Client: The target is a bacterial NADH dehydrogenase, possibly just one domain of it: MKTLADLRAVREKAKQDLAAREENAKFRIVVAMGTCGIAAGARSVMSAILDEMNKQAIKNTVITQTGCLGYCDQEPLVQIFEAGKPVVTYGKVNEAAARRIIQDHIRNDRIVGDFVFISH

The starting design is an 86-residue minibinder: SLHNMNLAEMYDVAEEMLLKEIEKLVEEVRKDKSKFSDKLIDELIDEAYKRINKELDVNFRPVTLVKMNLFVKTAKEVVKDALHAQ

Where do they meet?

Consultant: Binder helices 1 and 3 lie against a target helix bearing nonpolar Leu4, Leu7, Val10 and Leu18 and basic Arg8, Arg11, Lys15 and Arg21. Binder loops reach the target's Arg43 and its strand around Gln65. Every structure and binding change here is a computed prediction, unconfirmed by measurement. Each trial is compared with the parent, the best design so far.

Client: Binder Thr74, in helix 3, rests against target Leu7 and Val10. Does the T74Q variant lose affinity?

Consultant: Yes, predicted affinity is lost, and no reliable bound arrangement emerges. A longer polar side chain may suit this nonpolar patch poorly.

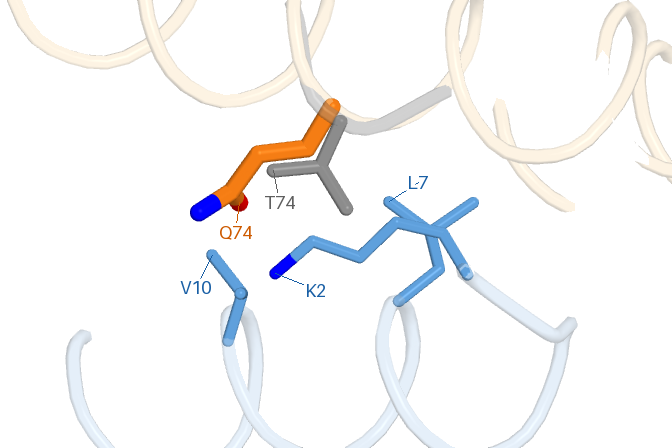
T74Q on the parent's pose near target Leu7 and Val10, with the old side chain gray, the new one orange and target residues blue. These views use one predicted model apiece and draw its polar contacts as dashes; the text counts only contacts that most of the models share.

Client: Binder loop residues Asn4 and Asn6 hydrogen-bond to target Thr66 and Glu22 respectively, while Asp81 in helix 3 touches target Met1 and bonds to the Lys2 backbone. Tell me whether combining N4Y, N6S and D81E gains or loses affinity.

Consultant: It loses predicted affinity. The pose is uncertain, and although disturbed hydrogen bonds could be responsible, no single substitution can be blamed.

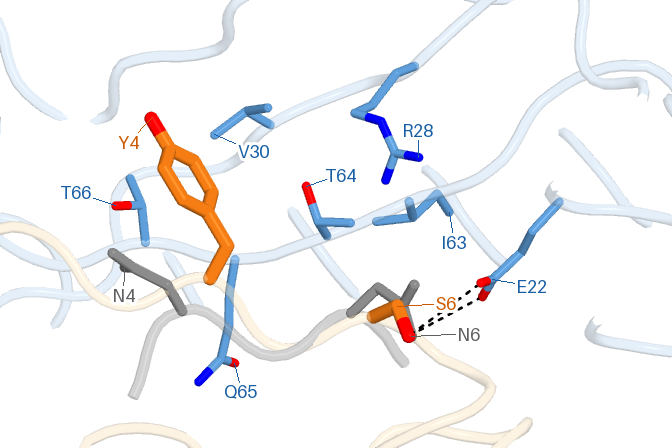
N4Y and N6S near target Glu22, Thr64 and Thr66.

Client: Would N4Y alone, replacing the amide bonded to target Thr66, be a gain or a loss for binding?

Consultant: Neither one, as modelled, so the parent stays. Tyrosine leans on Thr66 instead, suggesting that the bond is dispensable and that the previous loss involved N6S, D81E or the combination.

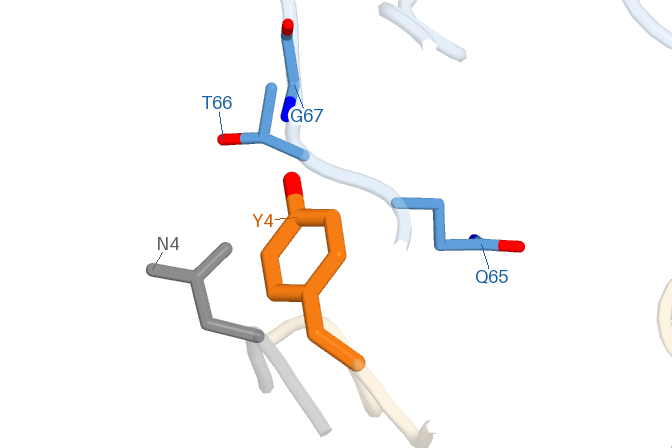
N4Y beside target Gln65, Thr66 and Gly67.

Client: Binder Asp12, in helix 1, makes a salt bridge and a backbone hydrogen bond with target Arg11 and touches Lys15. Would you expect D12E to loosen the hold?

Consultant: Yes, it is predicted to loosen, with no dependable pose. The charge is the same, so the extra methylene may misplace the carboxylate.

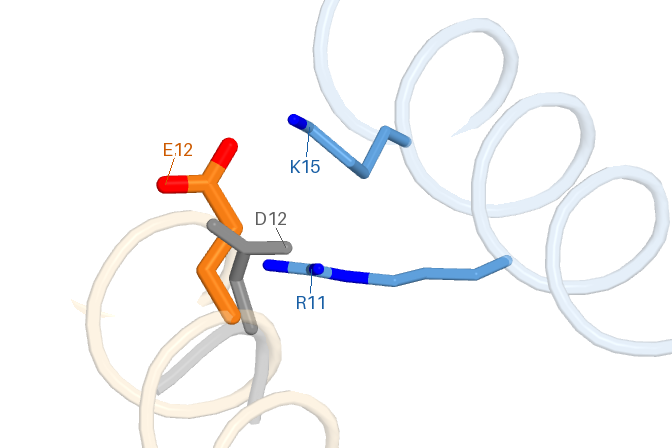
D12E on the parent's pose, with target Arg11 and Lys15.

Client: Binder Phe71, in helix 3, sits against target Leu7, Val10 and Arg11. Does F71L lose affinity?

Consultant: Yes, computed affinity is lost. Leucine is also nonpolar, so shape may be the problem, but its placement is too uncertain to tell.

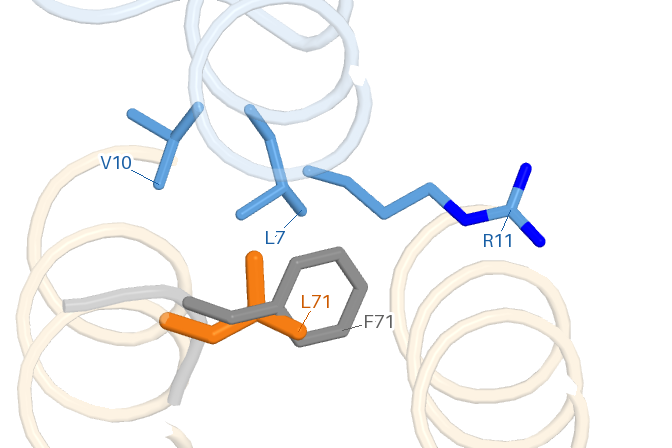
F71L among target Leu7, Val10 and Arg11.

Client: In the binder's loops, Asn4 bonds to target Thr66 and Phe60 touches target Gln65; Ala75 in helix 3 meets target Leu7. Does the N4H, F60M, A75W variant gain or lose affinity?

Consultant: It loses predicted affinity and has no trustworthy pose. Tryptophan might crowd a space that fits alanine, though the three effects cannot be separated.

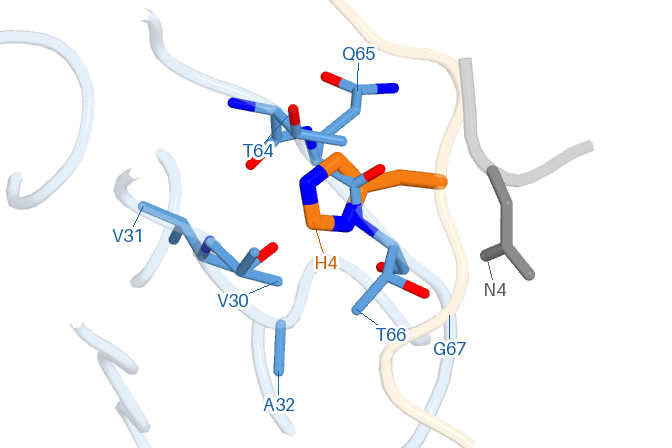
N4H on the parent's pose, near target Thr64, Gln65 and Thr66.

Client: Binder Arg61, in a loop, has no steady target contact. Would R61D be a gain or a loss?

Consultant: A large predicted gain, and this becomes the parent. Asp61 forms a salt bridge with target Arg21, so the charge reversal plausibly turns repulsion into attraction. Binder Tyr11 also settles against target Ala14 and Leu18, while binder Asn6 shifts its packing from target Thr64 to Glu22.

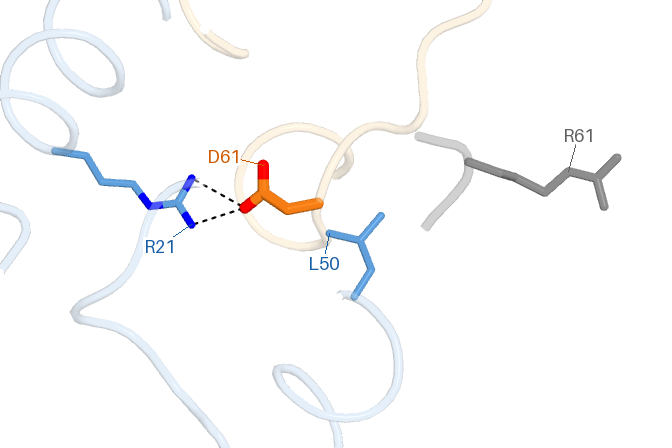
R61D near target Arg21 and Leu50, with the old binder laid onto the new pose.

Client: Binder Leu7, in helix 1, now touches target Ile63. In helix 3, Lys67 lies along target Ala14, Asp17 and Leu18, salt-bridging Asp17, and Phe71 meets target Leu7 and Arg11. Would you expect L7N, K67Y and F71I together to loosen the hold?

Consultant: No, they tighten the modelled hold, and all three carry forward. The backbones of binder Asn7 and Ala8 hydrogen-bond to target Glu22. Tyr67 keeps lysine's neighbours and hydrogen-bonds to Asp17, Ile71 contacts target Val10 and Arg11, and binder Asn59 gains a bond to target Gln65. The added polar contacts may help, but no substitution earns individual credit.

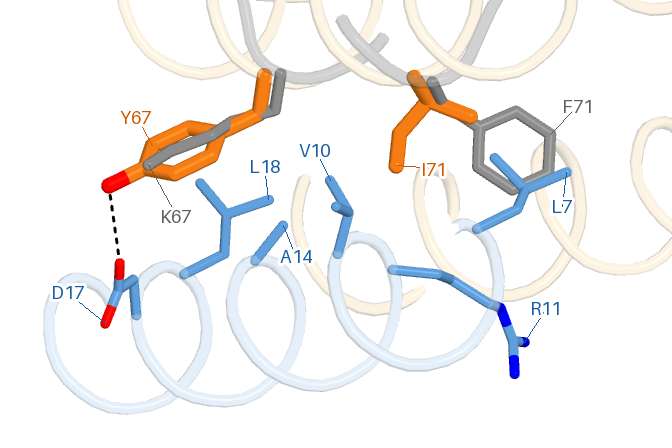
K67Y and F71I with target Val10, Arg11, Ala14, Asp17 and Leu18.

Client: With binder Ile71 against target Val10 and Arg11, does I71K lose affinity?

Consultant: Yes, predicted affinity falls sharply. Lysine touches target Leu7 and bonds to its backbone, but gives up isoleucine's contacts, and binder Ile22 leaves that leucine. Despite new polar contacts elsewhere, a positive charge in a nonpolar patch beside Arg11 is probably costly.

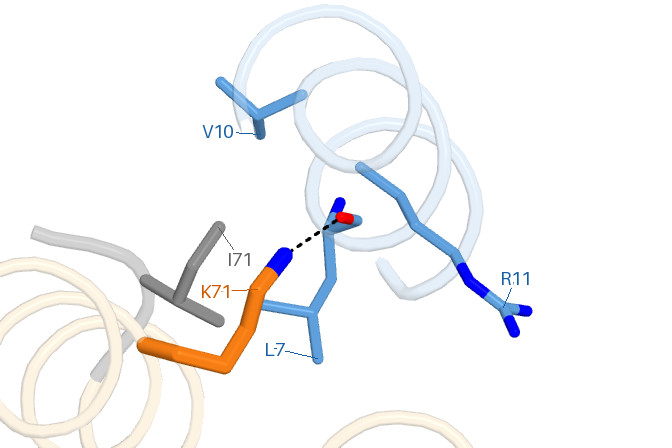
I71K beside target Leu7, Val10 and Arg11.

Client: Binder Asn6 touches target Glu22, Asp61 pairs with target Arg21, and Val63 in helix 3 rests on that same arginine. Tell me whether N6K, D61F and V63Y together gain or lose affinity.

Consultant: They lose a great deal of predicted affinity, leaving no credible pose. Removing the acid rules out its salt bridge, and added bulk may interfere, but each substitution's share is unknown.

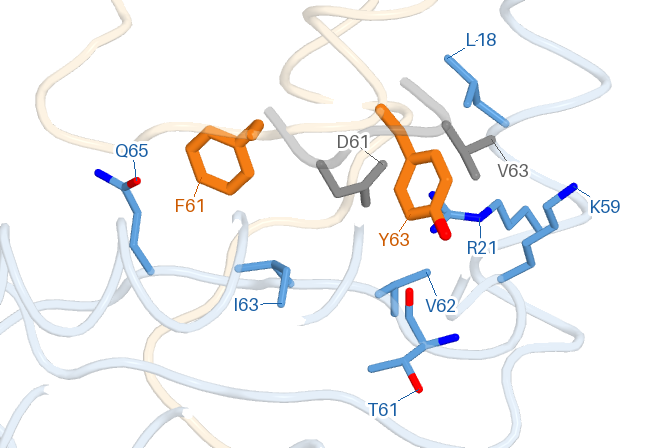
V63Y and D61F on the parent's pose, near target Leu18, Arg21 and Ile63.

Client: Binder Asn7 bonds through its backbone to target Glu22. Would N7Q be a gain or a loss?

Consultant: A predicted gain, making this the parent. Gln7 keeps that bond and adds one to the backbone of target Ile63, probably because its amide reaches farther. Binder Tyr11 also gains a bond to the target Arg11 backbone and contact with Lys15.

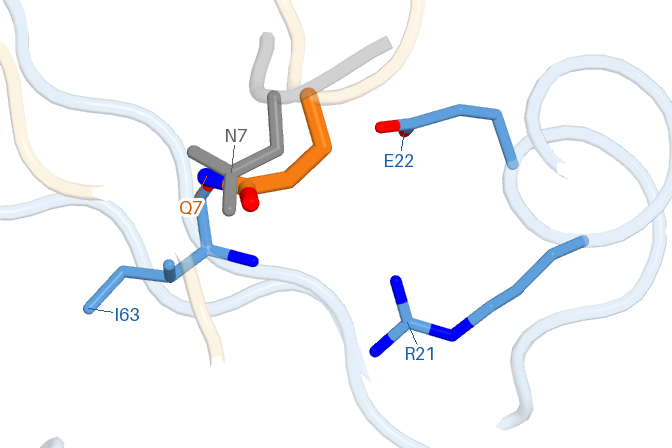
N7Q with target Arg21, Glu22 and Ile63.

Client: Binder loop residue Asn59 touches target Met46 and Leu50, and bonds to Gln65 through both backbone and side chain. Would you expect N59D to loosen the hold?

Consultant: Yes, the computed hold loosens. Packing and the backbone bond persist, but the side-chain bond goes, as does binder Gln7's bond to target Ile63. Aspartate lacks the amide's hydrogen donor, and its charge may sit poorly beside nonpolar residues.

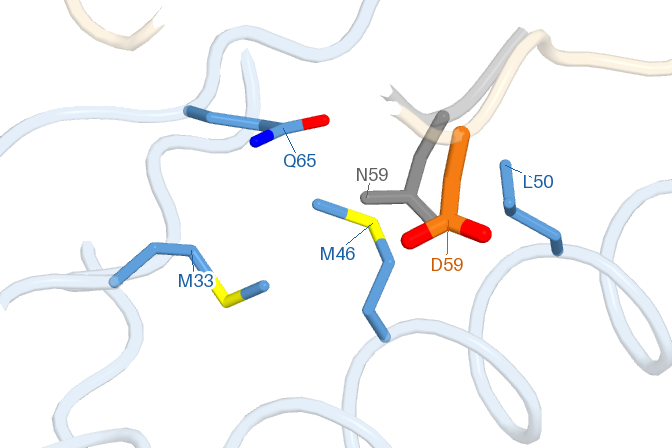
N59D among target Met46, Leu50 and Gln65.

Client: Binder Glu23, in helix 1, lies against target Leu4 and salt-bridges Arg8. Does E23D lose affinity?

Consultant: Yes, a loss is predicted. Asp23 only grazes Leu4 and the bridge disappears, along with some other helix 1 contacts. The shorter acid apparently cannot span the gap.

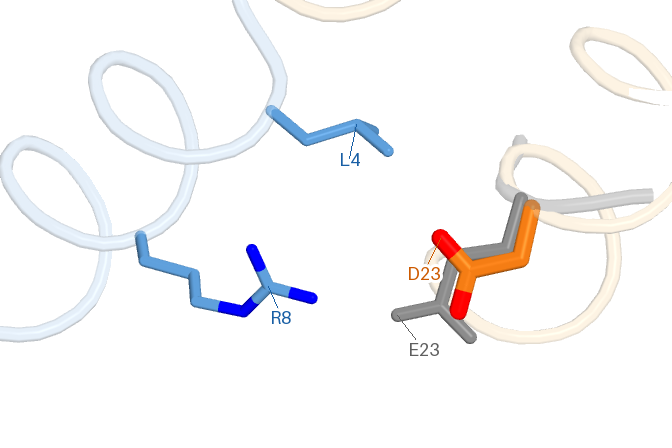
E23D beside target Leu4 and Arg8.

Client: Binder Tyr11, in helix 1, nestles among target Arg11, Ala14, Lys15 and Leu18, bonding to the Arg11 backbone. Does Y11W gain or lose affinity?

Consultant: It loses modelled affinity. Tryptophan keeps those neighbours without the hydrogen bond, and binder Gln7's bond to target Ile63 also goes. Tyrosine's hydroxyl seems to supply something that aromatic bulk does not.

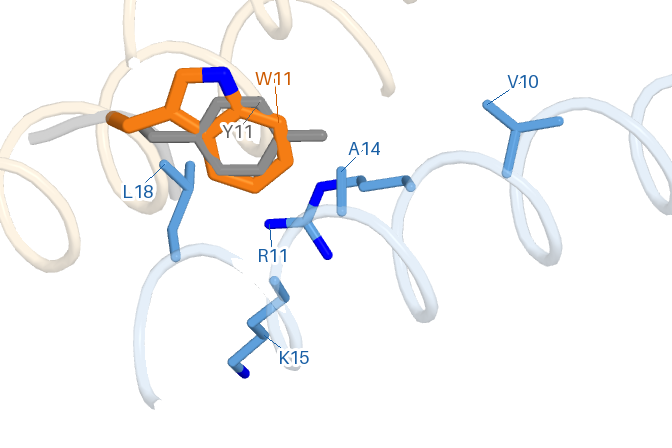
Y11W with target Arg11, Ala14, Lys15 and Leu18.

Client: Binder Asp61 salt-bridges target Arg21. Would D61E be a gain or a loss?

Consultant: A predicted loss. Glutamate keeps the bridge, touches target Val62 and Ile63 and bonds to the latter's backbone, but approaches the like charge of target Glu22. Binder Gln7 and Ala8 lose their respective bonds to Ile63 and Glu22. The extra length may disturb more than it adds.

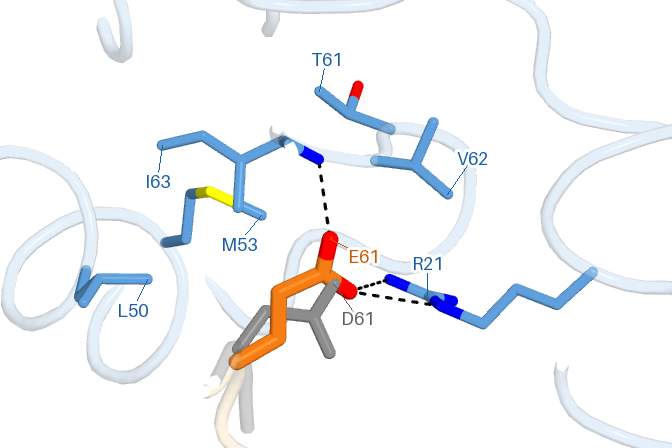
D61E near target Arg21, Val62 and Ile63.

Client: Binder Leu2, in a loop, has no steady contact; Tyr11 spans target Arg11 to Leu18, and Glu23 meets target Leu4 and Arg8. Would you expect L2G, Y11R and E23F together to loosen the hold?

Consultant: Yes, it loosens greatly in the prediction. Gly2 remains unengaged, the new arginine touches only target Leu18, and Phe23 keeps Leu4 without the salt bridge. Binder Asn6 and Gln7 also lose contacts with target Glu22. The changes at 11 and 23 are plausible causes, though neither is isolated.

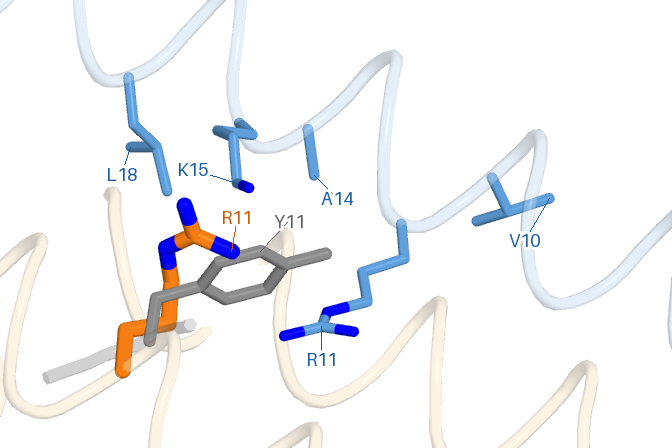
Y11R near target Arg11, Ala14, Lys15 and Leu18.

Client: Binder Asn6 touches target Glu22, Ile22 in helix 1 meets target Leu7, and Asp81 contacts target Met1 and bonds to the Lys2 backbone. Tell me whether N6S, I22V and D81E together gain or lose affinity.

Consultant: They lose predicted affinity. Ser6 hydrogen-bonds to Glu22 and Val22 still reaches Leu7, but Glu81 touches Met1 and Lys2 without the backbone bond, and binder Val26 leaves target Leu4. A poorer fit near the target's N-terminus is possible, with no single culprit established.

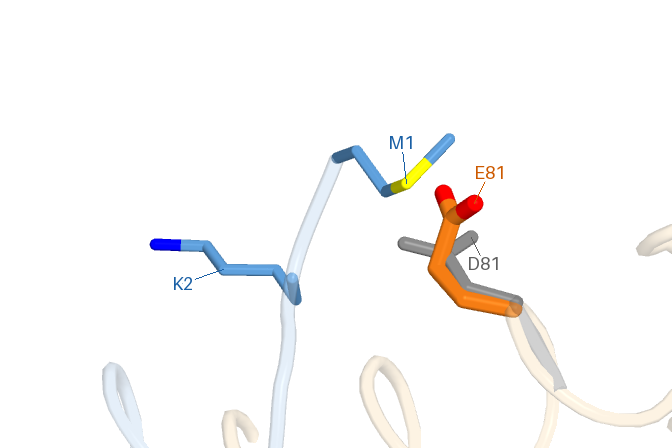
D81E beside target Met1 and Lys2.

Client: Binder Glu16, in helix 1, salt-bridges target Arg11. Does E16D gain or lose affinity?

Consultant: Neither; predicted affinity is about the same, and the parent stays. Asp16 hardly reaches Arg11, so this bridge seems dispensable, perhaps because binder Asp12 already pairs with that arginine.

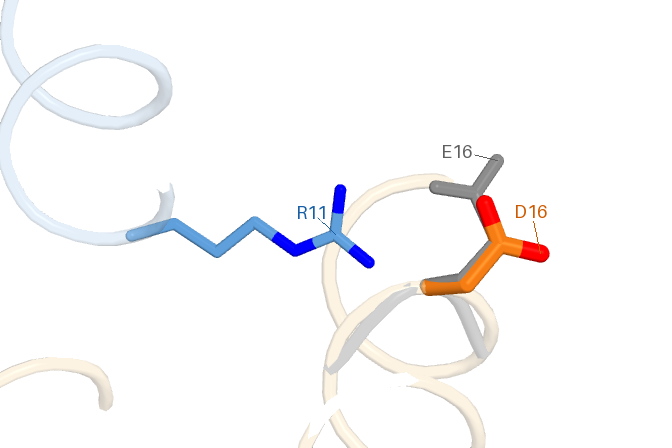
E16D beside target Arg11.

Client: Binder Glu15, in helix 1, rests against target Arg11. Would E15T be a gain or a loss?

Consultant: Neither one, by prediction, so Glu15 stays. Threonine touches Arg11 and hydrogen-bonds to it. Binder Met10 and Ile71 gain contacts with target Gln65 and Leu7 respectively, while binder Gln7 loses its bond to target Ile63. These changes may offset one another.

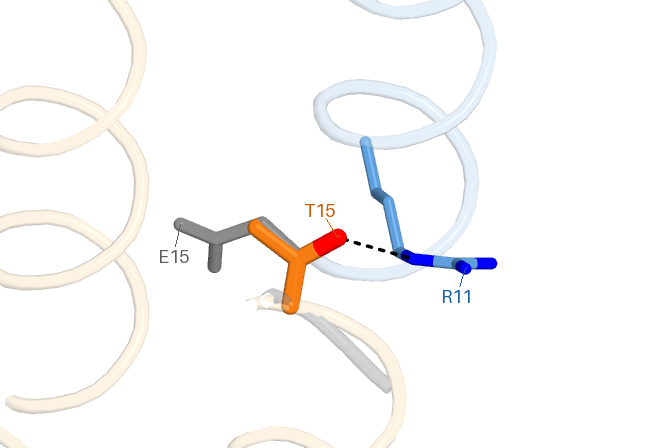
E15T beside target Arg11.

Client: Which design ranks best overall?

Consultant: The one carrying L7Q, R61D, K67Y and F71I, predicted to bind far better than the start: SLHNMNQAEMYDVAEEMLLKEIEKLVEEVRKDKSKFSDKLIDELIDEAYKRINKELDVNFDPVTLVYMNLIVKTAKEVVKDALHAQ

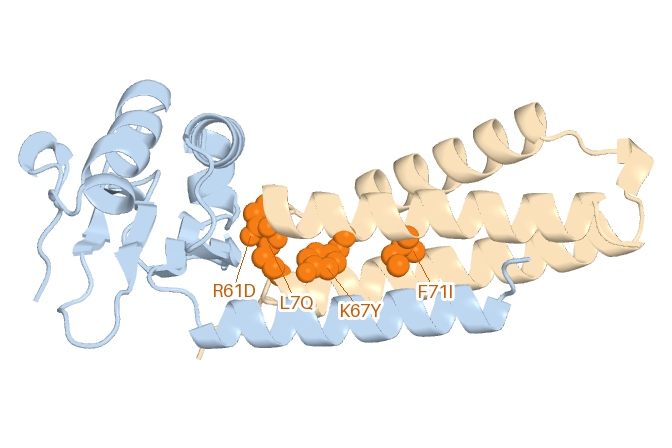
The whole final complex, with the target pale blue, the binder pale orange and side chains that differ from the start as orange spheres.

Client: What does this target want from a binder?

Consultant: The predictions favor acids of suitable length facing the target's basic helix: binder Asp61 for Arg21, Asp12 for Arg11 and Lys15, and Glu23 for Arg8. Swapping aspartate and glutamate is unfavorable at all three, whereas position 16 tolerates aspartate, 15 threonine and 4 tyrosine.

They also favor nonpolar cover over target Leu4, Leu7 and Val10, supplied by binder Leu19, Ile22, Ile71, Ala75 and Val78 alongside compact Thr74, though not all are varied individually. Binder Tyr11 and Tyr67 combine packing with hydrogen bonds, while the neutral amides of Gln7 and Asn59 engage the target strand. The advantage of Tyr67 and Ile71 over the starting residues is seen only in a combined trial.

The predictions argue against lysine or leucine at binder position 71, glutamine at 74, aspartate at 59 and giving up tyrosine at 11. Even a substitution that preserves charge or hydrophobicity needs the reach and shape to suit its site.